Target, an AbiV family abortive infection protein from Bacillales: MDTKIVYRTDELENAIDYLEQAACYYVDSHSKHRFKWLMIALHGALYGFGVLAIKGSNASATVYKPINSKRLRGLREQVAKYHNESDERYIDMFIQPEHGKLLAIYDVLDKCQDESYMIRFVNSKVLVITEDQRTAIGKMIEFRNQFAHFKPSLYAITGDYNKDIVIPVIKVISELALESNNVMYYEVEQKDRVEKAFYKILKHE

Starting nanobody, numbered sequentially along the chain: QLQLVESGGGLVQAGGSMRLSCAASRNIPLEVMGWHRQAPGKQRELVAEIISPSIDYADSVKGRFTISRDNTKNTVYLQMNSLKVEDTAVYYCAAGSLRDLKEYWGQGTQVTVSS

Predicted complex (target, then binder):
Amino acid sequence: MDTKIVYRTDELENAIDYLEQAACYYVDSHSKHRFKWLMIALHGALYGFGVLAIKGSNASATVYKPINSKRLRGLREQVAKYHNESDERYIDMFIQPEHGKLLAIYDVLDKCQDESYMIRFVNSKVLVITEDQRTAIGKMIEFRNQFAHFKPSLYAITGDYNKDIVIPVIKVISELALESNNVMYYEVEQKDRVEKAFYKILKHE
Amino acid sequence: QLQLVESGGGLVQAGGSMRLSCAASRNIPLEVMGWHRQAPGKQRELVAEIISPSIDYADSVKGRFTISRDNTKNTVYLQMNSLKVEDTAVYYCAAGSLRDLKEYWGQGTQVTVSS
């Protein structure tokens, strides 16, 4: 019997898909929940392209937080017990970055602005975030978290959120994806999809 | 401030050819370059556009017009062959920065096709 793969993705495909969804909702003036899905899709795209930009050949080490001292002690006790071992140097060989938590979006963005993560090639550039972009990112994260957490609140949005939130965040994503020279596209079609998503946004006005 | 400078317009007989050129005044990344046109009393319409490697043409000009780009100097060309009277319009150069999400437009150049 043939077992068929029904779904396949990776972090590059996932980031591109979030961006494509953001572009689709951006141009869909009739969507009732346009603002909500824009906040979700922009958050996913910004996080995804941020991760893609900072990861090197050892993506696991780059995308995890350092294990805090309490958790590290607990892990060391578990490893010591399981292996019947007391030498700390030997025990620490079994502790992997994946035992920690993934970076939060703000931690990813901090690394994106850090030369030690972003200057890897002659043409590599760090991300530069303006004050207006920082404010827009903060608002986007706040709204995305509210929608994701089902906070019992009434949400009403006034003003021009395209100008104040959406476009500034998209510009940060485009800098990561097209200008930083740190996102690795393995096929021409992958970069073409990214550019077409931004083109769709540009042409909407 | 980026400016797009068009050249090459004018008067041509039906069945003739004409080449338009457009150069950006500064060397900034422009992922999108192309041509639009506006005939008297009509809305502006896309003629041809490059977002590399993709090229898109209006149906009315396919097979007659060829867009090309000099990758080294932010210059886009429109070769117009087998011109028809209905090709008479002001032709506008347009460019887009996907990084800045900004669109730039030239002043326009008149193309007049006489019968």
């Amino acid at each position: 019997m043939d077992t068929k793969i029904v779904y396949r993705t990776d972090e590059l495909e996932n980031a591109i898909d979030y961006l494509e969804q953001a572009a689709c909702y951006y141009v869909d003036s009739h969507s009732k929940h346009r603002f909500k899905w824009l906040m979700i899709a922009l958050h996913g795209a910004l996080y995804g392209f941020g991760v893609l930009a900072i990861k090197g050949s050892n993506a696991s080490a780059t995308v995890y937080k350092p294990i805090n001292s309490k958790r590290l002690r607990g892990l060391r006790e578990q490893v010591a017990k399981y292996h019947n071992e007391s030498d700390e140097r030997y025990i620490d060989m079994f502790i992997q970055p994946e035992h920690g938590k993934l970076l939060a979006i703000y931690d990813v963005l901090d690394k994106c602005q850090d030369e030690s993560y972003m200057i890897r090639f002659v043409n590599s550039k760090v991300l530069v975030i303006t004050e207006d972009q920082r404010t827009a990112i903060g608002k986007m994260i706040e709204f995305r978290n509210q929608f994701a957490h089902f906070k019992p609140s009434l949400y009403a949005i006034t003003g021009d959120y395209n100008k104040d939130i959406v476009i500034p965040v998209i510009k940060v994503i485009s800098e990561l994806a097209l200008e930083s020279n740190n996102v690795m596209y393995y096929e021409v079609e992958q970069k073409d999809r990214v550019e077409k998503a931004f083109y769709k946004i540009l042409k909407h006005e | 401030q980026l400016q797009l400078v068009e050249s090459g317009g004018g008067l041509v007989q039906a069945g003739g050819s004409m080449r338009l050129s457009c150069a950006a005044s500064r060397n900034i990344p422009l992922e999108v370059m192309g041509w639009h046109r506006q005939a008297p009393g009509k809305q502006r319409e896309l003629v041809a556009e490059i977002i590399s490697p993709s090229i898109d043409y209006a149906d009315s000009v396919k097979g007659r017009f060829t867009i090309s780009r000099d990758n080294t100097k932010n210059t886009v060309y429109l070769q117009m062959n087998s011109l028809k009277v209905e090709d008479t319009a002001v032709y506008y150069c347009a460019a887009g920065s996907l990084r800045d999400l900004k669109e730039y437009w030239g002043q326009g150049t008149q193309v007049t096709v006489s019968s």

All structures and binding changes here are computed by a model, not measured.

## Step 1: Position 51

What does leucine in place of Ile51 do in the nanobody's CDR2 loop?

Prediction: The modelled interaction gets stronger. Isoleucine rests only against the target's Tyr199, whereas leucine also reaches Glu195 and Lys196 on the same helix. The two side chains are equal in size, so leucine's more distant branch point probably gives the better fit. Leu51 is carried forward.

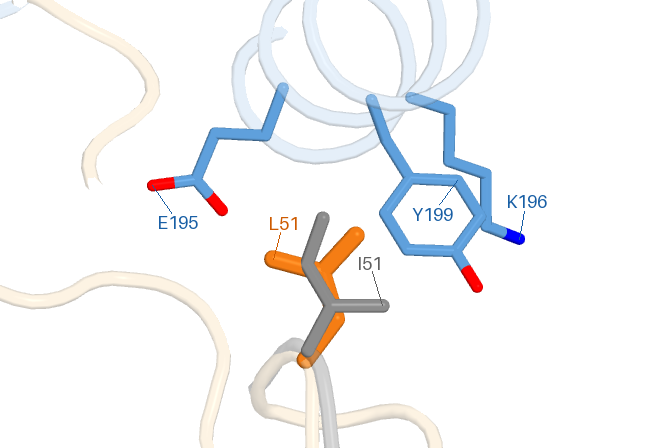
Leucine (orange) in place of Ile51 (gray), with the target's Glu195, Lys196 and Tyr199 in blue. Here and below, any dashes link polar atoms that lie close in one sampled model; the text goes by what most predictions agree on, which may be fewer bonds.

## Step 2: Position 101

How does phenylalanine in place of Leu101, in CDR3, compare with the best design so far?

Prediction: This variant is less likely to bind, by the model. Leucine lies against the target's Ile167, Ile170, Lys171 and Ile201. The ring gives up Ile167 and adds Phe198 and Leu202, while a backbone hydrogen bond to target Ser174 passes from the binder's Arg99 to Leu98. The extra bulk may nudge the loop out of position, and Leu101 stays.

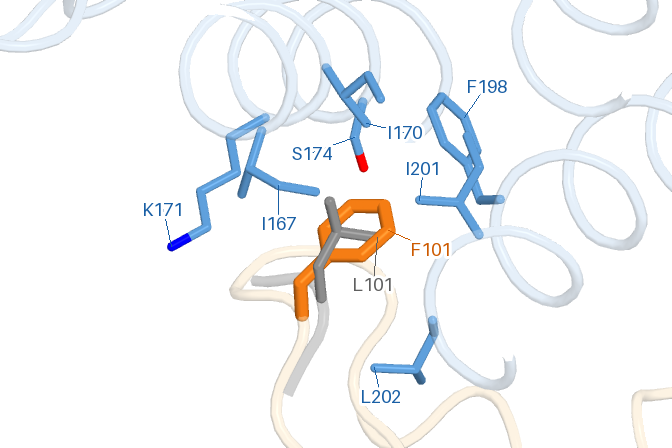
Phenylalanine in place of Leu101, among target residues including Ile167, Phe198 and Leu202.

## Step 3: Positions 51 and 96

What follows from arginine in place of Leu51 in CDR2, together with phenylalanine in place of Gly96 in CDR3?

Prediction: Modelled binding is far weaker. Leu51 sits against the target's Glu195, Lys196 and Tyr199, and Gly96 grazes its Leu202, but the variant cannot be placed reliably. A charge at a packing position or a ring with too little room could each be responsible. Neither is kept.

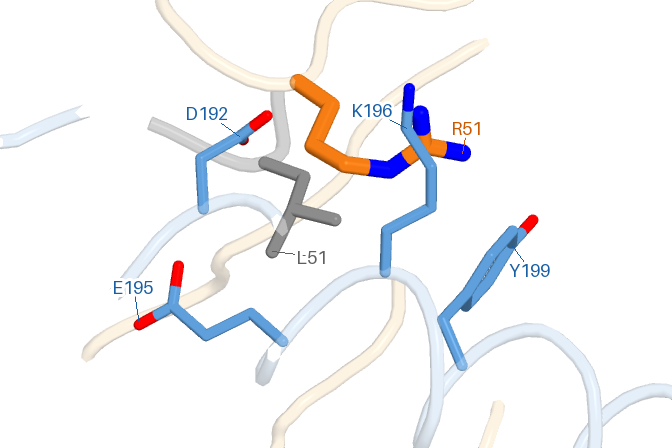
Arginine in place of Leu51, with the target's Asp192, Glu195, Lys196 and Tyr199.

## Step 4: Positions 52 and 99

What about threonine in place of Ser52 in CDR2 and glutamine in place of Arg99 in CDR3?

Prediction: The pair is expected to reduce binding. Serine and threonine alike only brush the target's Asp192 and Glu195. Arg99 forms a salt bridge with target Glu179 and hydrogen bonds to Ser174 and Leu178, while glutamine merely leans on Leu178, and binder Leu98 takes over the Ser174 bond. The lost positive charge is the likelier cause, though the replacements are not separated. Both are dropped.

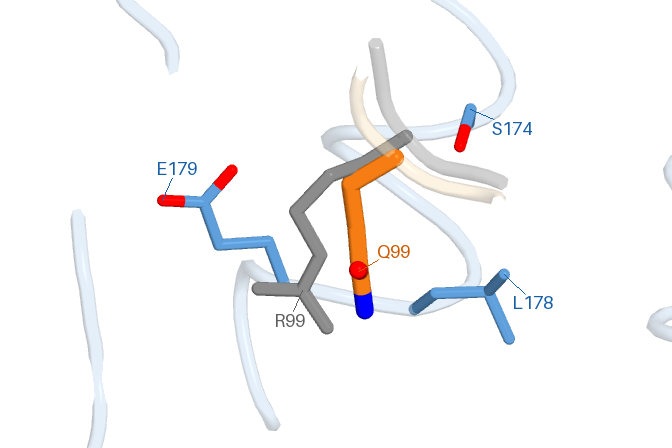
Glutamine in place of Arg99, beside the target's Ser174, Leu178 and Glu179.

## Step 5: Positions 53 and 102

How does the binder fare with phenylalanine in place of both Pro53 in CDR2 and Lys102 in CDR3?

Prediction: It is much less likely to bind, by the model. Pro53 meets the target's Val188 and Lys102 skims its Leu202, but no dependable arrangement emerges for the two rings. Losing proline may loosen CDR2, or either ring may crowd the interface. The best design so far stands.

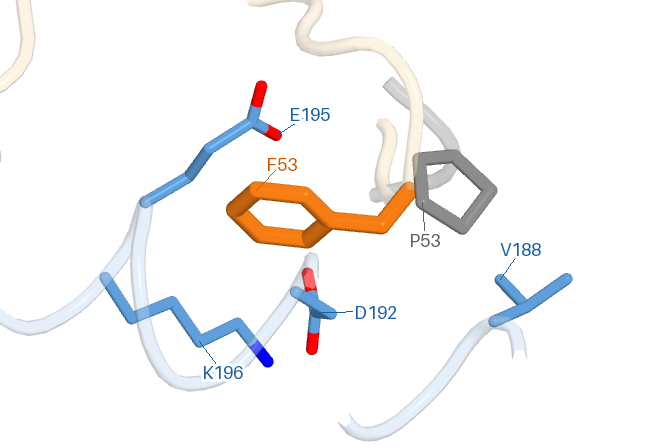
Phenylalanine in place of Pro53, overlaid on the earlier pose near the target's Val188, Asp192, Glu195 and Lys196.

## Step 6: Position 51

What happens with asparagine in place of the binder's Leu51?

Prediction: The modelled interaction gets much weaker. Leucine's fit against the target's Glu195, Lys196 and Tyr199 gives way to an uncertain complex. Asparagine has a similar shape but is polar, which suggests that this patch, despite its charged tips, offers mainly carbon surface for a nonpolar partner. Leucine remains.

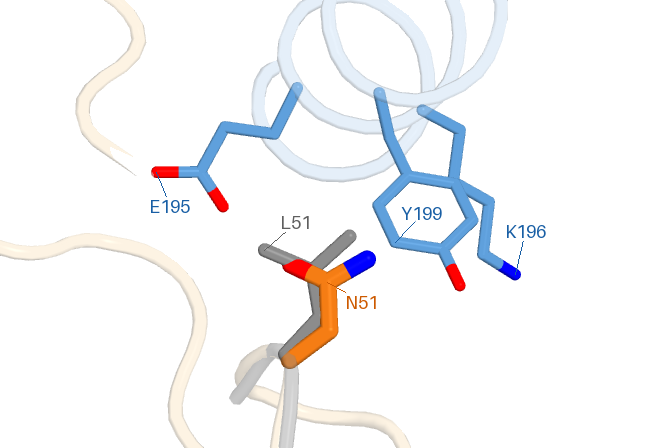
Asparagine in place of Leu51, overlaid on the earlier pose with the target's Glu195, Lys196 and Tyr199.

## Step 7: Position 99

What is the effect of aspartate in place of Arg99 in CDR3?

Prediction: Computed binding is sharply reduced. Arginine pairs with the target's Glu179 and reaches the backbone of Leu178; with aspartate, the model finds no convincing way to dock. A short acidic side chain would probably lose both links and repel Glu179. Arg99 is retained.

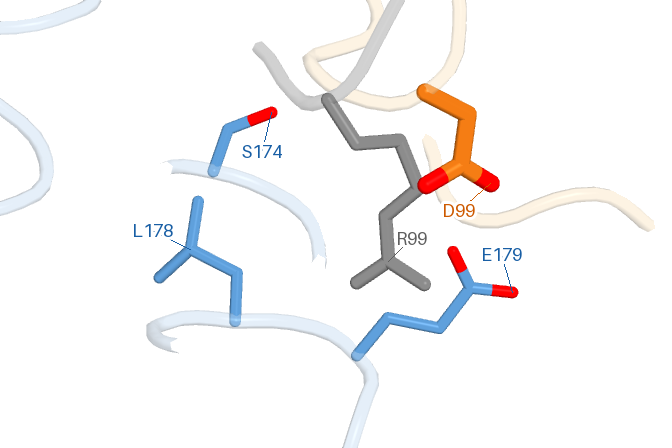
Aspartate in place of Arg99, overlaid on the earlier pose with the target's Ser174, Leu178 and Glu179.

## Step 8: Position 102

Does valine in place of Lys102, in CDR3, change anything?

Prediction: Binding is weaker in the model. Either side chain makes only glancing contact with the target's Leu202, so the local contacts do not explain the result. Elsewhere, binder Pro53 leaves target Val188 and binder Leu101 leaves target Ile167, although the backbone of binder Leu98 gains a hydrogen bond to Ser174. Valine may alter how the loop sits, and it is not kept.

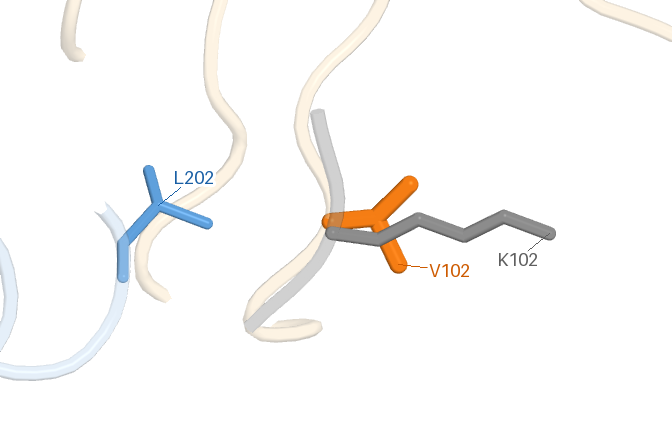
Valine in place of Lys102, next to the target's Leu202.

## Step 9: Positions 98 and 100

What if CDR3 carries tyrosine in place of both Leu98 and Asp100?

Prediction: The combination is predicted to be very damaging. Leu98 nestles among the target's Glu195, Phe198, Tyr199 and Leu202, and the backbone of Asp100 hydrogen-bonds to its Lys171. The variant's placement is too uncertain to assign contacts. A ring may be too large for the space around position 98, but either tyrosine could contribute, and both are set aside.

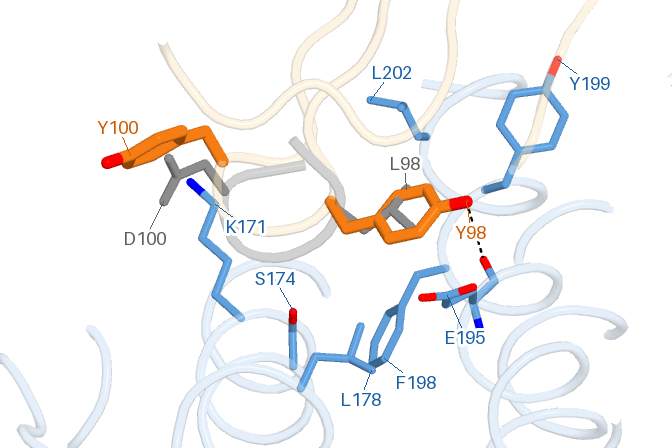
Tyrosines in place of Leu98 and Asp100, with target residues including Lys171, Glu195, Phe198 and Tyr199.

## Step 10: Position 51

How does tyrosine in place of the binder's Leu51 perform?

Prediction: The modelled interaction gets weaker. Tyrosine still lies against the target's Glu195 and Tyr199, and it hydrogen-bonds to the backbone of Glu195 and Lys196. CDR3 also gains contacts with target Ser174 and Phe198. However, packing is lost between position 51 and target Lys196, binder Glu49 and Tyr199, and binder Pro53 and Val188. The ring seems to displace its neighbours, so leucine stays.

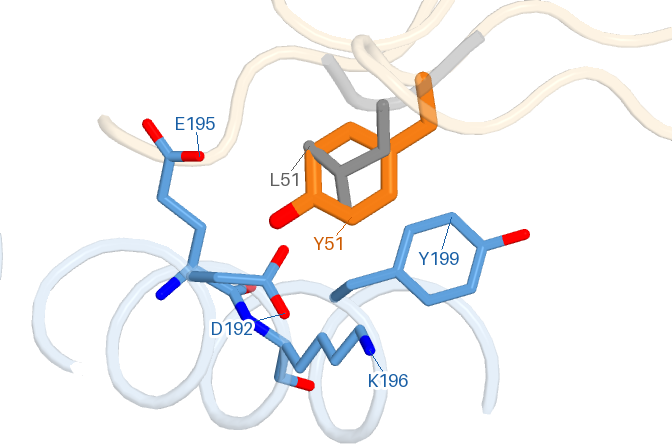
Tyrosine in place of Leu51, facing the target's Asp192, Glu195, Lys196 and Tyr199.

## Step 11: Position 98

What does methionine in place of Leu98 do in CDR3?

Prediction: By the model, binding becomes far less likely. Leucine contacts the target's Glu195, Phe198, Tyr199 and Leu202, whereas methionine yields no trustworthy complex. Both are hydrophobic, so the site appears to depend on leucine's compact, branched shape, which a longer, more flexible chain cannot supply. Leu98 is kept.

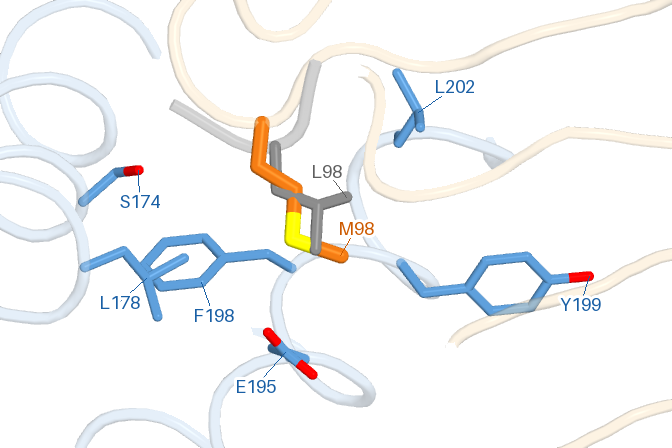
Methionine in place of Leu98, with target residues including Glu195, Phe198, Tyr199 and Leu202.

## Step 12: Position 49

What comes of lysine in place of Glu49 in CDR2?

Prediction: Modelled binding is greatly reduced. Glutamate rests against the target's Tyr199, hydrogen-bonds to it and forms a salt bridge with Lys203. The lysine variant has no reliable pose, plausibly because it brings a positive charge toward Lys203 and disturbs the bond to Tyr199. Glu49 remains.

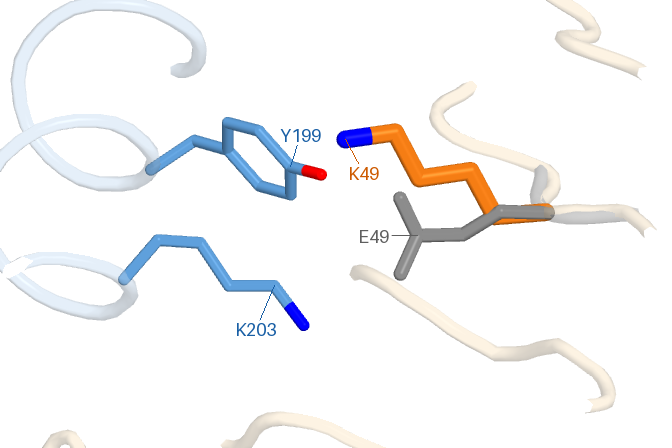
Lysine in place of Glu49, overlaid on the earlier pose with the target's Tyr199 and Lys203.

## Step 13: Positions 96 and 102

What if CDR3 has alanine in place of Gly96 and glutamate in place of Lys102?

Prediction: The combination is predicted to be advantageous. Both positions still graze the target's Leu202, with alanine now also brushing Tyr199 and glutamate Lys171. Binder Pro53 gains packing against target Asp192, as does binder Arg99 against Leu178. Meanwhile, the binder's Glu49 loses its salt bridge, Leu98 leaves target Leu202, and Leu101 leaves target Ile201.

These contacts give no clear explanation. Alanine may stiffen the loop, and glutamate may suit the nearby positive charge, but neither can be credited alone. Both join the best design so far.

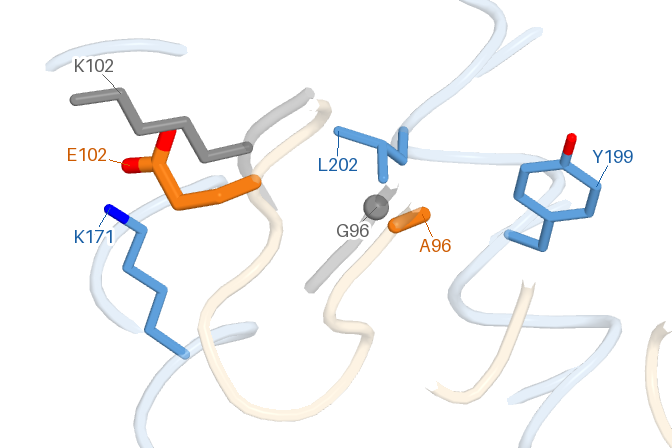
Alanine in place of Gly96 and glutamate in place of Lys102, with the target's Lys171, Tyr199 and Leu202.

## Step 14: Positions 49 and 101

On this background, how does the binder respond to lysine in place of Glu49 and phenylalanine in place of Leu101?

Prediction: Computed binding is weaker. Lysine keeps contact with the target's Tyr199 but loses the hydrogen bond. Phenylalanine adds target Ile167, Ile201 and Leu202 to leucine's current partners, Ile170, Lys171 and Phe198. Binder Glu103 gains a salt bridge to target Lys203, but binder Arg99 again loses its bond to Ser174. Broader packing apparently fails to offset the missing hydrogen bonds, and neither replacement is kept.

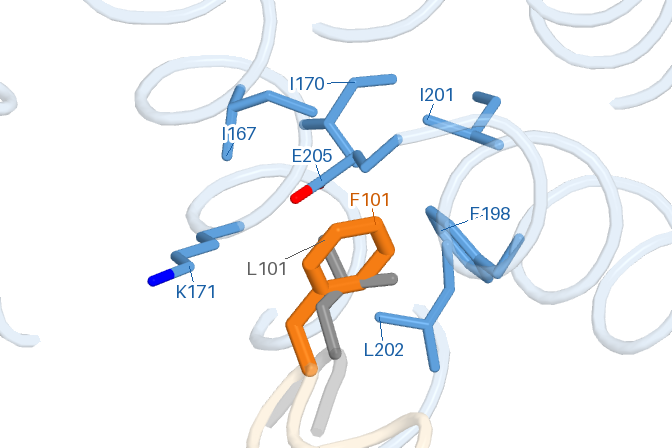
Phenylalanine in place of Leu101, among target residues including Ile167, Ile170, Lys171, Phe198, Ile201 and Leu202.

## Step 15: Position 100

What happens with histidine in place of Asp100 in CDR3?

Prediction: Binding is improved in the model. In the best design so far, Asp100 sits close to the target's Glu179, one negative charge beside another. Histidine settles against Glu179 instead, and binder Arg99 regains its salt bridge to that residue. Relief of charge repulsion is the likely reason, and His100 is carried forward.

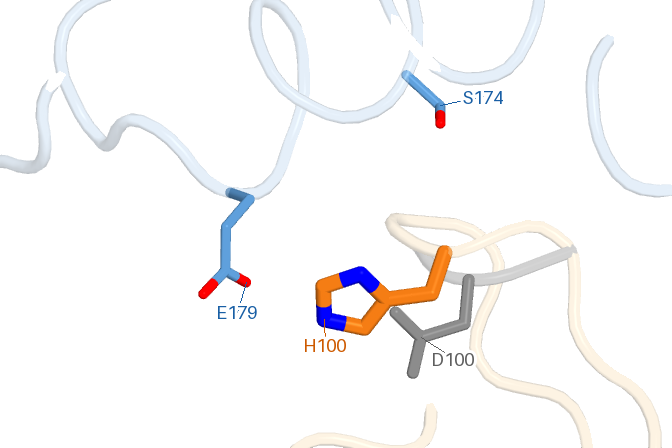
Histidine in place of Asp100, with the target's Ser174 and Glu179.

## What this target wants

The best design of the series combines Leu51, Ala96, His100 and Glu102. Its predicted binding is far stronger than that of the start, and its interface is modelled with confidence.

Final nanobody: QLQLVESGGGLVQAGGSMRLSCAASRNIPLEVMGWHRQAPGKQRELVAEILSPSIDYADSVKGRFTISRDNTKNTVYLQMNSLKVEDTAVYYCAAASLRHLEEYWGQGTQVTVSS

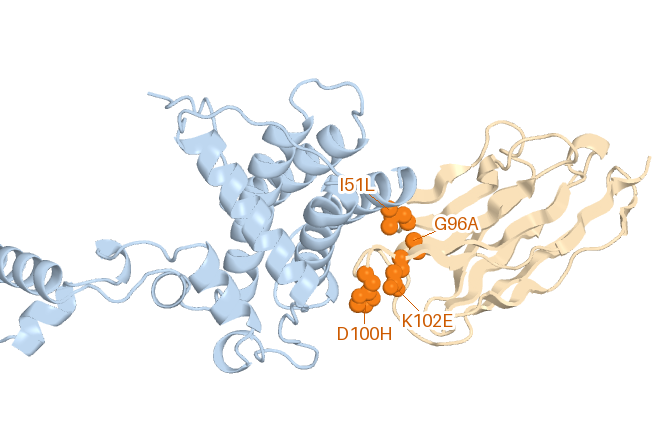
The whole final complex, with the target pale blue, the binder pale orange and the side chains that differ from the start as orange spheres.

The predictions favor leucines against the target's helices. Binder Leu51 meets Glu195 and Lys196; binder Leu98 meets Glu195, Phe198 and Tyr199; and binder Leu101 meets Ile167, Lys171, Phe198 and Leu202. Around them, the binder's Val32, Pro53 and Glu103 rest on the target's Tyr199, Val188 and Leu202, respectively.

For the polar contacts, the model prefers arginine at binder position 99, linked to the target's Ser174, Leu178 and Glu179, with histidine rather than aspartate beside it at 100. It also favors glutamate at 49, hydrogen-bonded to target Tyr199. Binder Ala96 and Glu102 are favored as a pair, although they make little direct contact.

The predictions argue against asparagine or tyrosine at 51, methionine at 98, phenylalanine at 101, valine at 102, and charge reversal at 49 or 99. On this surface, fitting shape and compatible charge appear to count for more than added bulk.